Editing a minibinder against Zobellia gluconokinase

The target is gluconokinase from Zobellia: MERKDKFIVILVGVCGSGKSVVGEKVAQKLNIPFYDADAVFSEQLISDKQNTNAESSTWLPAITALIKEEFLKNGCVVSCSILKKEQRLQLAQDLDLPIDWVFMKGTYDEINQRLDKGLSQHQTESSLESDFQLLEIPKRALTVDISYSEQEMVDTILKYLARKYG

The starting binder is: SEEDDEELKELLTKLMIYMLRQYQKMRREFRKKHKENDEDEEELEEEEEKFLKEFQKKHKEIMKEFREILKERRRQ

Modelled complex:
Amino acid sequence: MERKDKFIVILVGVCGSGKSVVGEKVAQKLNIPFYDADAVFSEQLISDKQNTNAESSTWLPAITALIKEEFLKNGCVVSCSILKKEQRLQLAQDLDLPIDWVFMKGTYDEINQRLDKGLSQHQTESSLESDFQLLEIPKRALTVDISYSEQEMVDTILKYLARKYG
Amino acid sequence: SEEDDEELKELLTKLMIYMLRQYQKMRREFRKKHKENDEDEEELEEEEEKFLKEFQKKHKEIMKEFREILKERRRQ
């Protein structure tokens, strides 16, 4: 993987889908920073998932500004549960930069099993149900199936980026 | 005023960016320190989860205080 290209990679998916673990390893391989928006803004993001009128939230402008700053350097990888298509479109419009969206795809049972193993303490079964009800599956994303190993998922993303920019 | 509210929103945005960068920096340092101490993977994950919860609690408190400041300024 060449480090000369500027990357904006955004991993999306329901809570507990492994966005942050996979995203961090991708960022390490690309030698660019990783930002975990869900970890930092978890209550605010939860409120947005449950309140359709929370679109004036400040977290979206903050992520947008951060990505612009990092794009002036070498880019970044961000994990963020942007489940609504409108929010993803707003982010893309505000950035006006090439984004590589990655969708962490999993069934309810697969993700619930991961949550039972303590992979995320902020997620409950009711929270996961809400995520799936809100999820609007992105059509312009690289889809990565969470049934594969962590290394296989990382390799899939890296190969995709290498093919696209390499 | 409307200009004052926009200035506060810009300040909040900068604070949120700062929190994202600080969390990333602290997480990197935390994992580096625990690698040096030869801790097993499961123990490291538990300590990272405790650190994350404390970080999110502080962020929640900061956001609550910021919202109170905005409400107070709008009453004036």

All structures and binding outcomes here are computed predictions, not measurements.

1. With I17V, binding is expected to increase relative to the starting design. On the binder's first helix, valine rests against target A62 and L66, just as isoleucine does. The smaller branched side chain may fit this nonpolar patch more comfortably, though the unchanged contacts do not explain the gain. This design becomes the reference, the best so far and the basis for further edits.

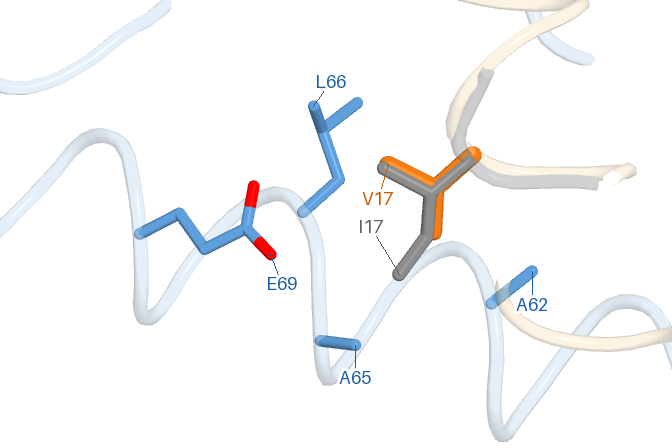
I17V beside target A62, A65, L66 and E69, with the old side chain gray, the new one orange and target residues blue. Throughout, dashed lines are the polar contacts of just the one model drawn; the discussion ignores those that don't recur across predictions.

2. The binder with H59Y is predicted to be comparable to the reference. On the second helix, histidine hydrogen-bonds to the backbone of target V40 and lies against V40 and F41. Tyrosine keeps only the F41 contact, which suggests that the hydrogen bond is dispensable. The reference keeps H59.

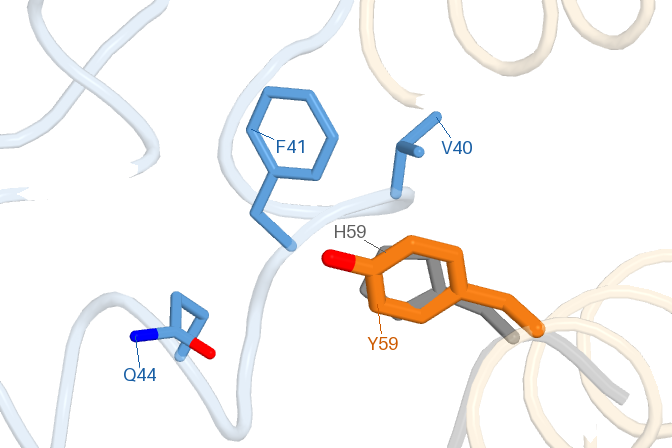
H59Y with target V40, F41 and Q44.

3. E49P appears inconsequential for predicted binding. Neither glutamate nor proline at this second-helix position holds a lasting contact with the target, although binder K60 stops packing against target E43. Proline tends to disrupt helices, but no binding penalty emerges here. The edit is set aside.

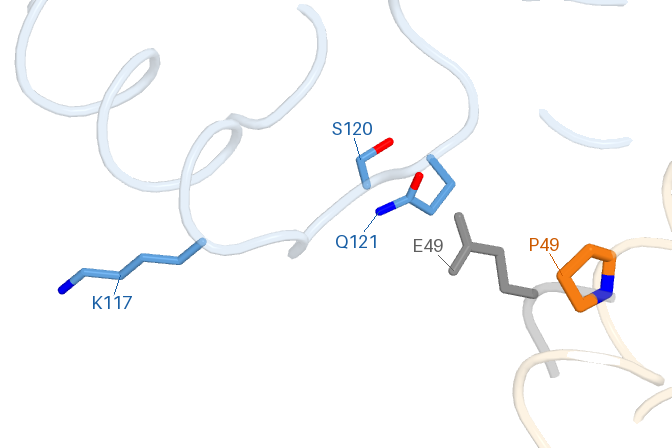
E49P with target K117, S120 and Q121.

4. Following Q56F, modelled binding is essentially unaltered. The second-helix glutamine hydrogen-bonds to the backbone of target A39, whereas phenylalanine has no side-chain donor and only grazes target A39, V40 and Q44. The binder shifts, parting its L52 from target A39 and its H59 from target F41. The aromatic ring seems to find no snug site, and Q56 stays.

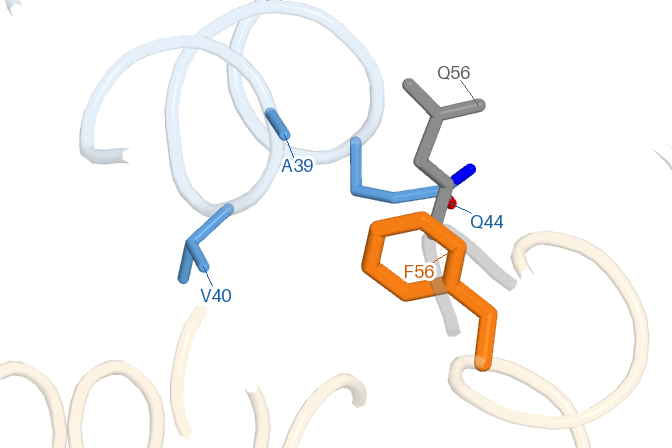
Q56F with target A39, V40 and Q44, the old binder superimposed on the new pose.

5. If L20A is applied, binding is predicted to stay flat. Leucine on the first helix nestles among target A37, V40, F41 and L66, while alanine touches only target Y35. Binder M16 also loses target T58 and W59, and binder L52 loses target A39. Meanwhile binder Y23, Q24 and R27 gain packing against target D36, P33 and E24, respectively, which may offset the lost hydrophobic contact. L20 is retained.

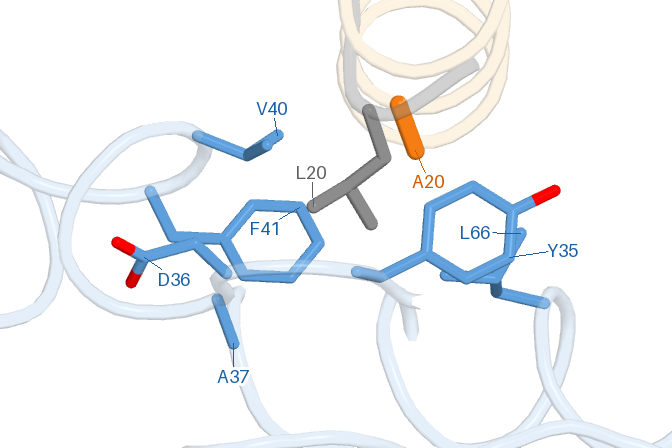
L20A with target Y35, D36, A37, V40, F41 and L66.

6. Set against the reference, the T13D design is predicted to bind far worse. The first-helix threonine sits against target P61 and A62, and aspartate keeps only P61. A likely reason is that aspartate lacks threonine's methyl group and brings a charge, costly to strip of water, against a nonpolar surface. The edit is dropped.

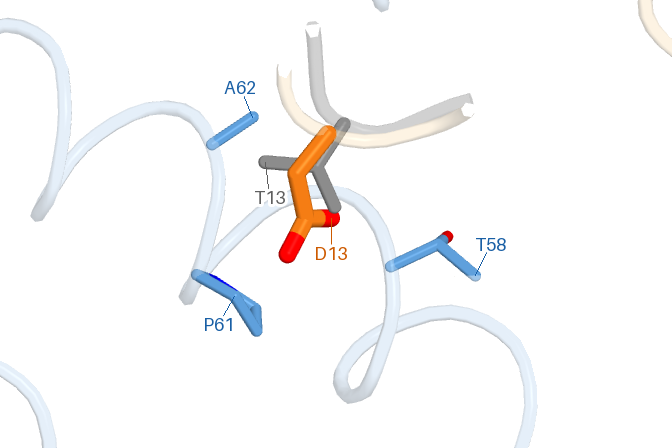
T13D with target T58, P61 and A62.

7. Once Y23Q and L52M are made together, binding is expected to stay level with the reference. On the first helix, tyrosine's packing against target A39 and V40 gives way to glutamine's glancing contact with these and D36. On the second, methionine loses leucine's hold on target A39. Binder M16 and H59 also lose packing, but binder Q24 and R27 reach target P33 and F34, and binder R31 forms a salt bridge with target E24. Gains and losses may cancel, and neither edit is kept.

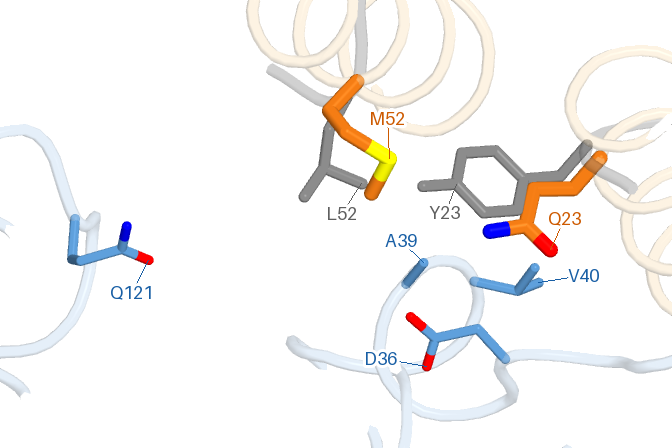
Y23Q and L52M with target D36, A39, V40 and Q121.

8. The binder with R67I is a predicted match for the reference. The second-helix arginine only brushes target Q44, and isoleucine has no consistent partner, so there is probably little to gain or lose. R67 remains.

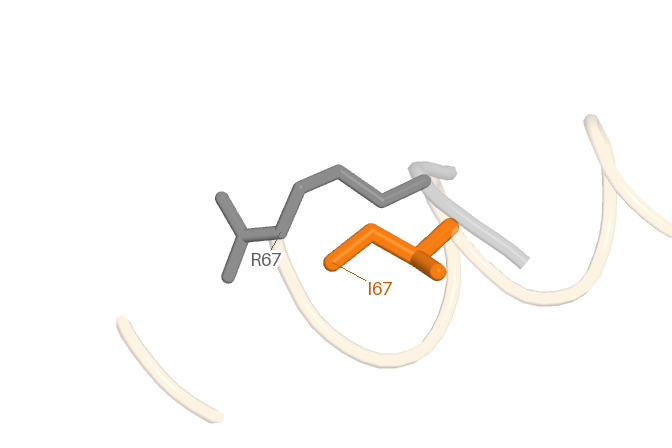
R67I, with the old binder superimposed on the new pose and no target residue near enough to draw.

9. K53E appears to make little difference to computed binding. The edit reverses a charge on the second helix, but neither side chain steadily engages the target, which plausibly accounts for the tolerance. The reference is unchanged.

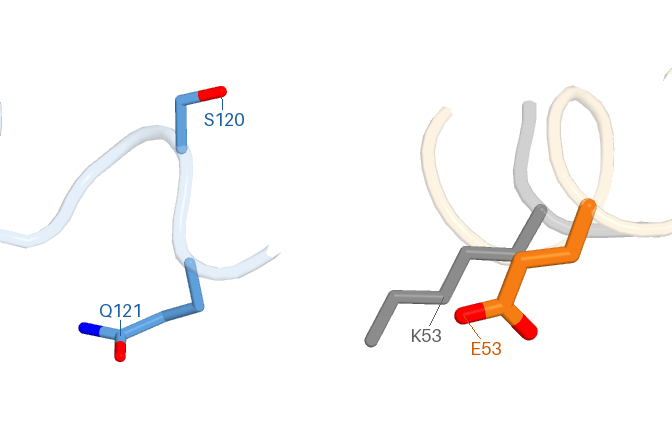
K53E with target S120 and Q121.

10. Following Y23H and H59F together, predicted binding is enhanced. Binder H23 keeps tyrosine's contact with target V40 but not A39. Binder F59 leaves target V40 and F41, giving up the backbone hydrogen bond, and leans on target Q44. Elsewhere, binder Q24 gains target P33, binder R31 pairs with target E24, and binder E48 nears the similarly charged target D36. Binder Q56 loses its hydrogen bond to target A39, and binder K60 its packing against target E43. Neither edit is tested alone, so neither can take the credit. Both enter the new reference.

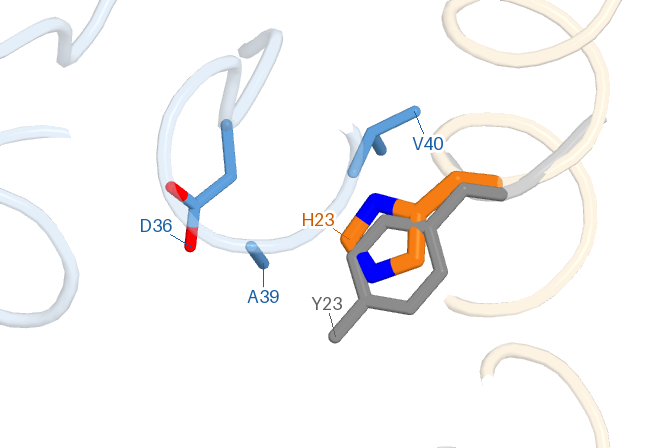
Y23H with target D36, A39 and V40.

11. If K60N is applied, binding is expected to hold steady. The second-helix lysine forms a salt bridge with target E43, which the shorter, neutral asparagine cannot replace. Binder Q56 also loses a hydrogen bond to the backbone of target V40. The salt bridge may be worth little, as is common for charge pairs exposed to water. The reference keeps K60.

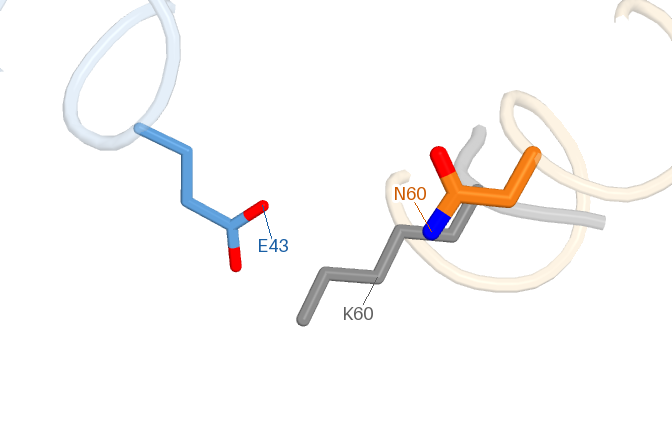
K60N with target E43.

12. Compared with the reference, the H23D design has worse computed binding. Aspartate still touches target V40, but the binder changes position. Its L52 comes away from target A39 and V40, while its R27, Q56 and F59 gain packing against target E24, A39 and V40, respectively. Repulsion from nearby target D36 may be responsible, which would fit the tolerance of uncharged tyrosine, glutamine and histidine here. H23 stays.

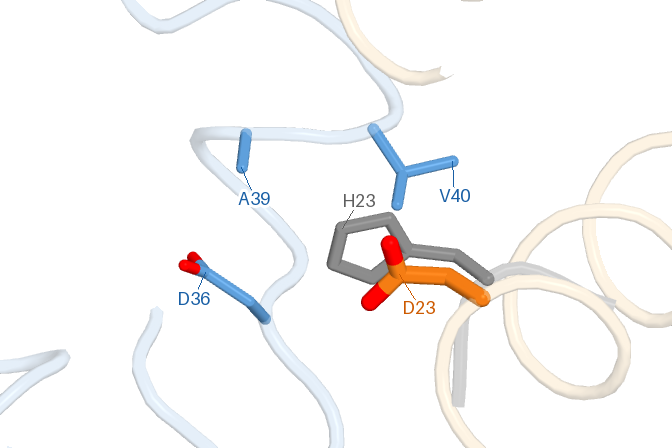
H23D with target D36, A39 and V40.

13. With L12R, binding is expected to increase relative to the reference. Leucine on the first helix only skims target T58, whereas arginine settles against it, with no salt bridge involved. Binder Q56 gains packing against target E43 and a hydrogen bond to target Q44, while binder T13 loses target A62. Arginine's longer reach may explain the gain, perhaps helped by these distant adjustments. This design becomes the reference.

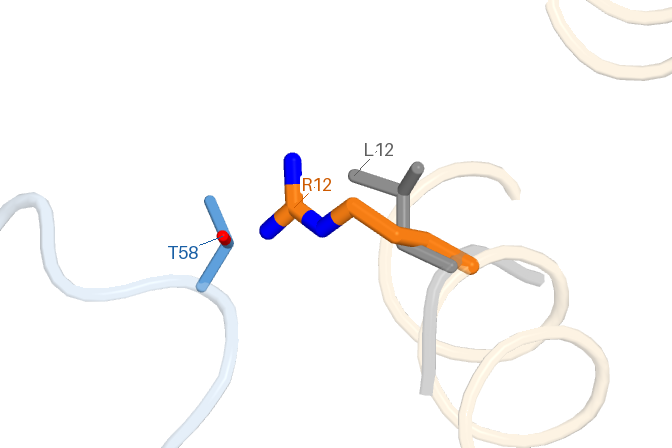
L12R with target T58.

14. The binder with Q24R is predicted to be weaker than the reference. Both side chains lie against target P33 and Y35 from the first helix. Binder T13 and M16 gain target A62, and binder V17 gains target L66, but binder L52 and Q56 lose target V40 and E43, respectively. The bulkier arginine may favor first-helix contacts at the expense of the second helix, although its own contacts do not explain the decline. Q24 is retained.

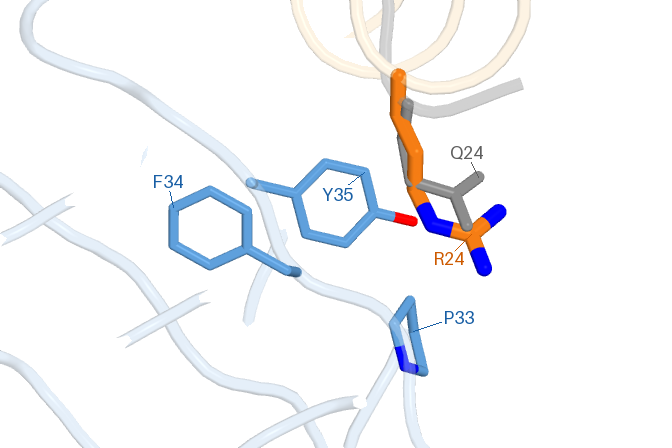
Q24R with target P33, F34 and Y35.

15. Q56N appears neutral for predicted binding. The shorter amide still touches target E43 but loses glutamine's hydrogen bonds to target Q44 and the V40 backbone, while binder L20 gains target Y35. As with Q56F, hydrogen bonding from this position seems dispensable. The edit is not carried forward.

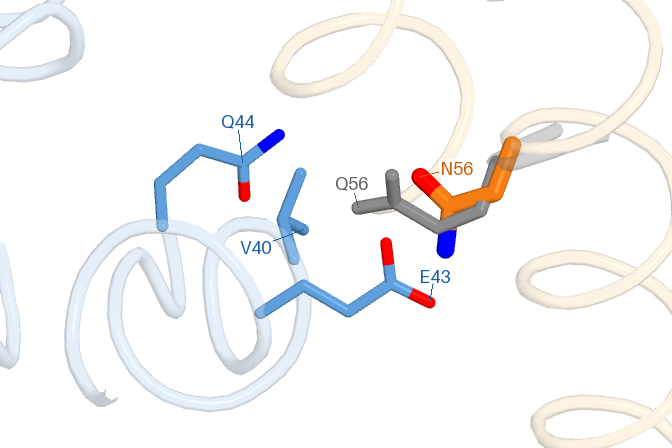
Q56N with target V40, E43 and Q44.

The best design overall is design 13, which carries L12R, I17V, Y23H and H59F. Its interface is modelled with confidence, and it is predicted to bind far better than the start.

Its sequence is: SEEDDEELKELRTKLMVYMLRQHQKMRREFRKKHKENDEDEEELEEEEEKFLKEFQKKFKEIMKEFREILKERRRQ

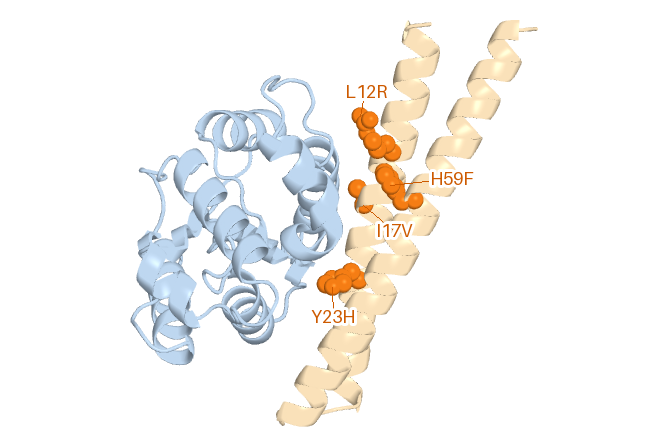
The final complex, with the target pale blue, the binder pale orange and the side chains that differ from the start as orange spheres.

The predictions favor a binder whose first helix covers the largely nonpolar surface around target V40, F41, W59, P61, A62 and L66, using T13, M16, V17, M19 and L20. They prefer uncharged threonine to aspartate at binder position 13, compact valine to isoleucine at 17, and long arginine to leucine at 12, while position 20 tolerates alanine. Glutamine suits position 24, and H23 with F59 is favored as a pair, though F59 keeps no steady contact in the final model.

Around this core, binder R21 forms salt bridges with target E69 and E70, and binder R27 and R31 with target E24. This suggests a role for positive side chains there, though no edit tests it. The polar contacts of binder Q56 and K60 on the second helix seem to matter little. The edits to avoid are aspartate at binder position 23, arginine at 24 and, above all, aspartate at 13.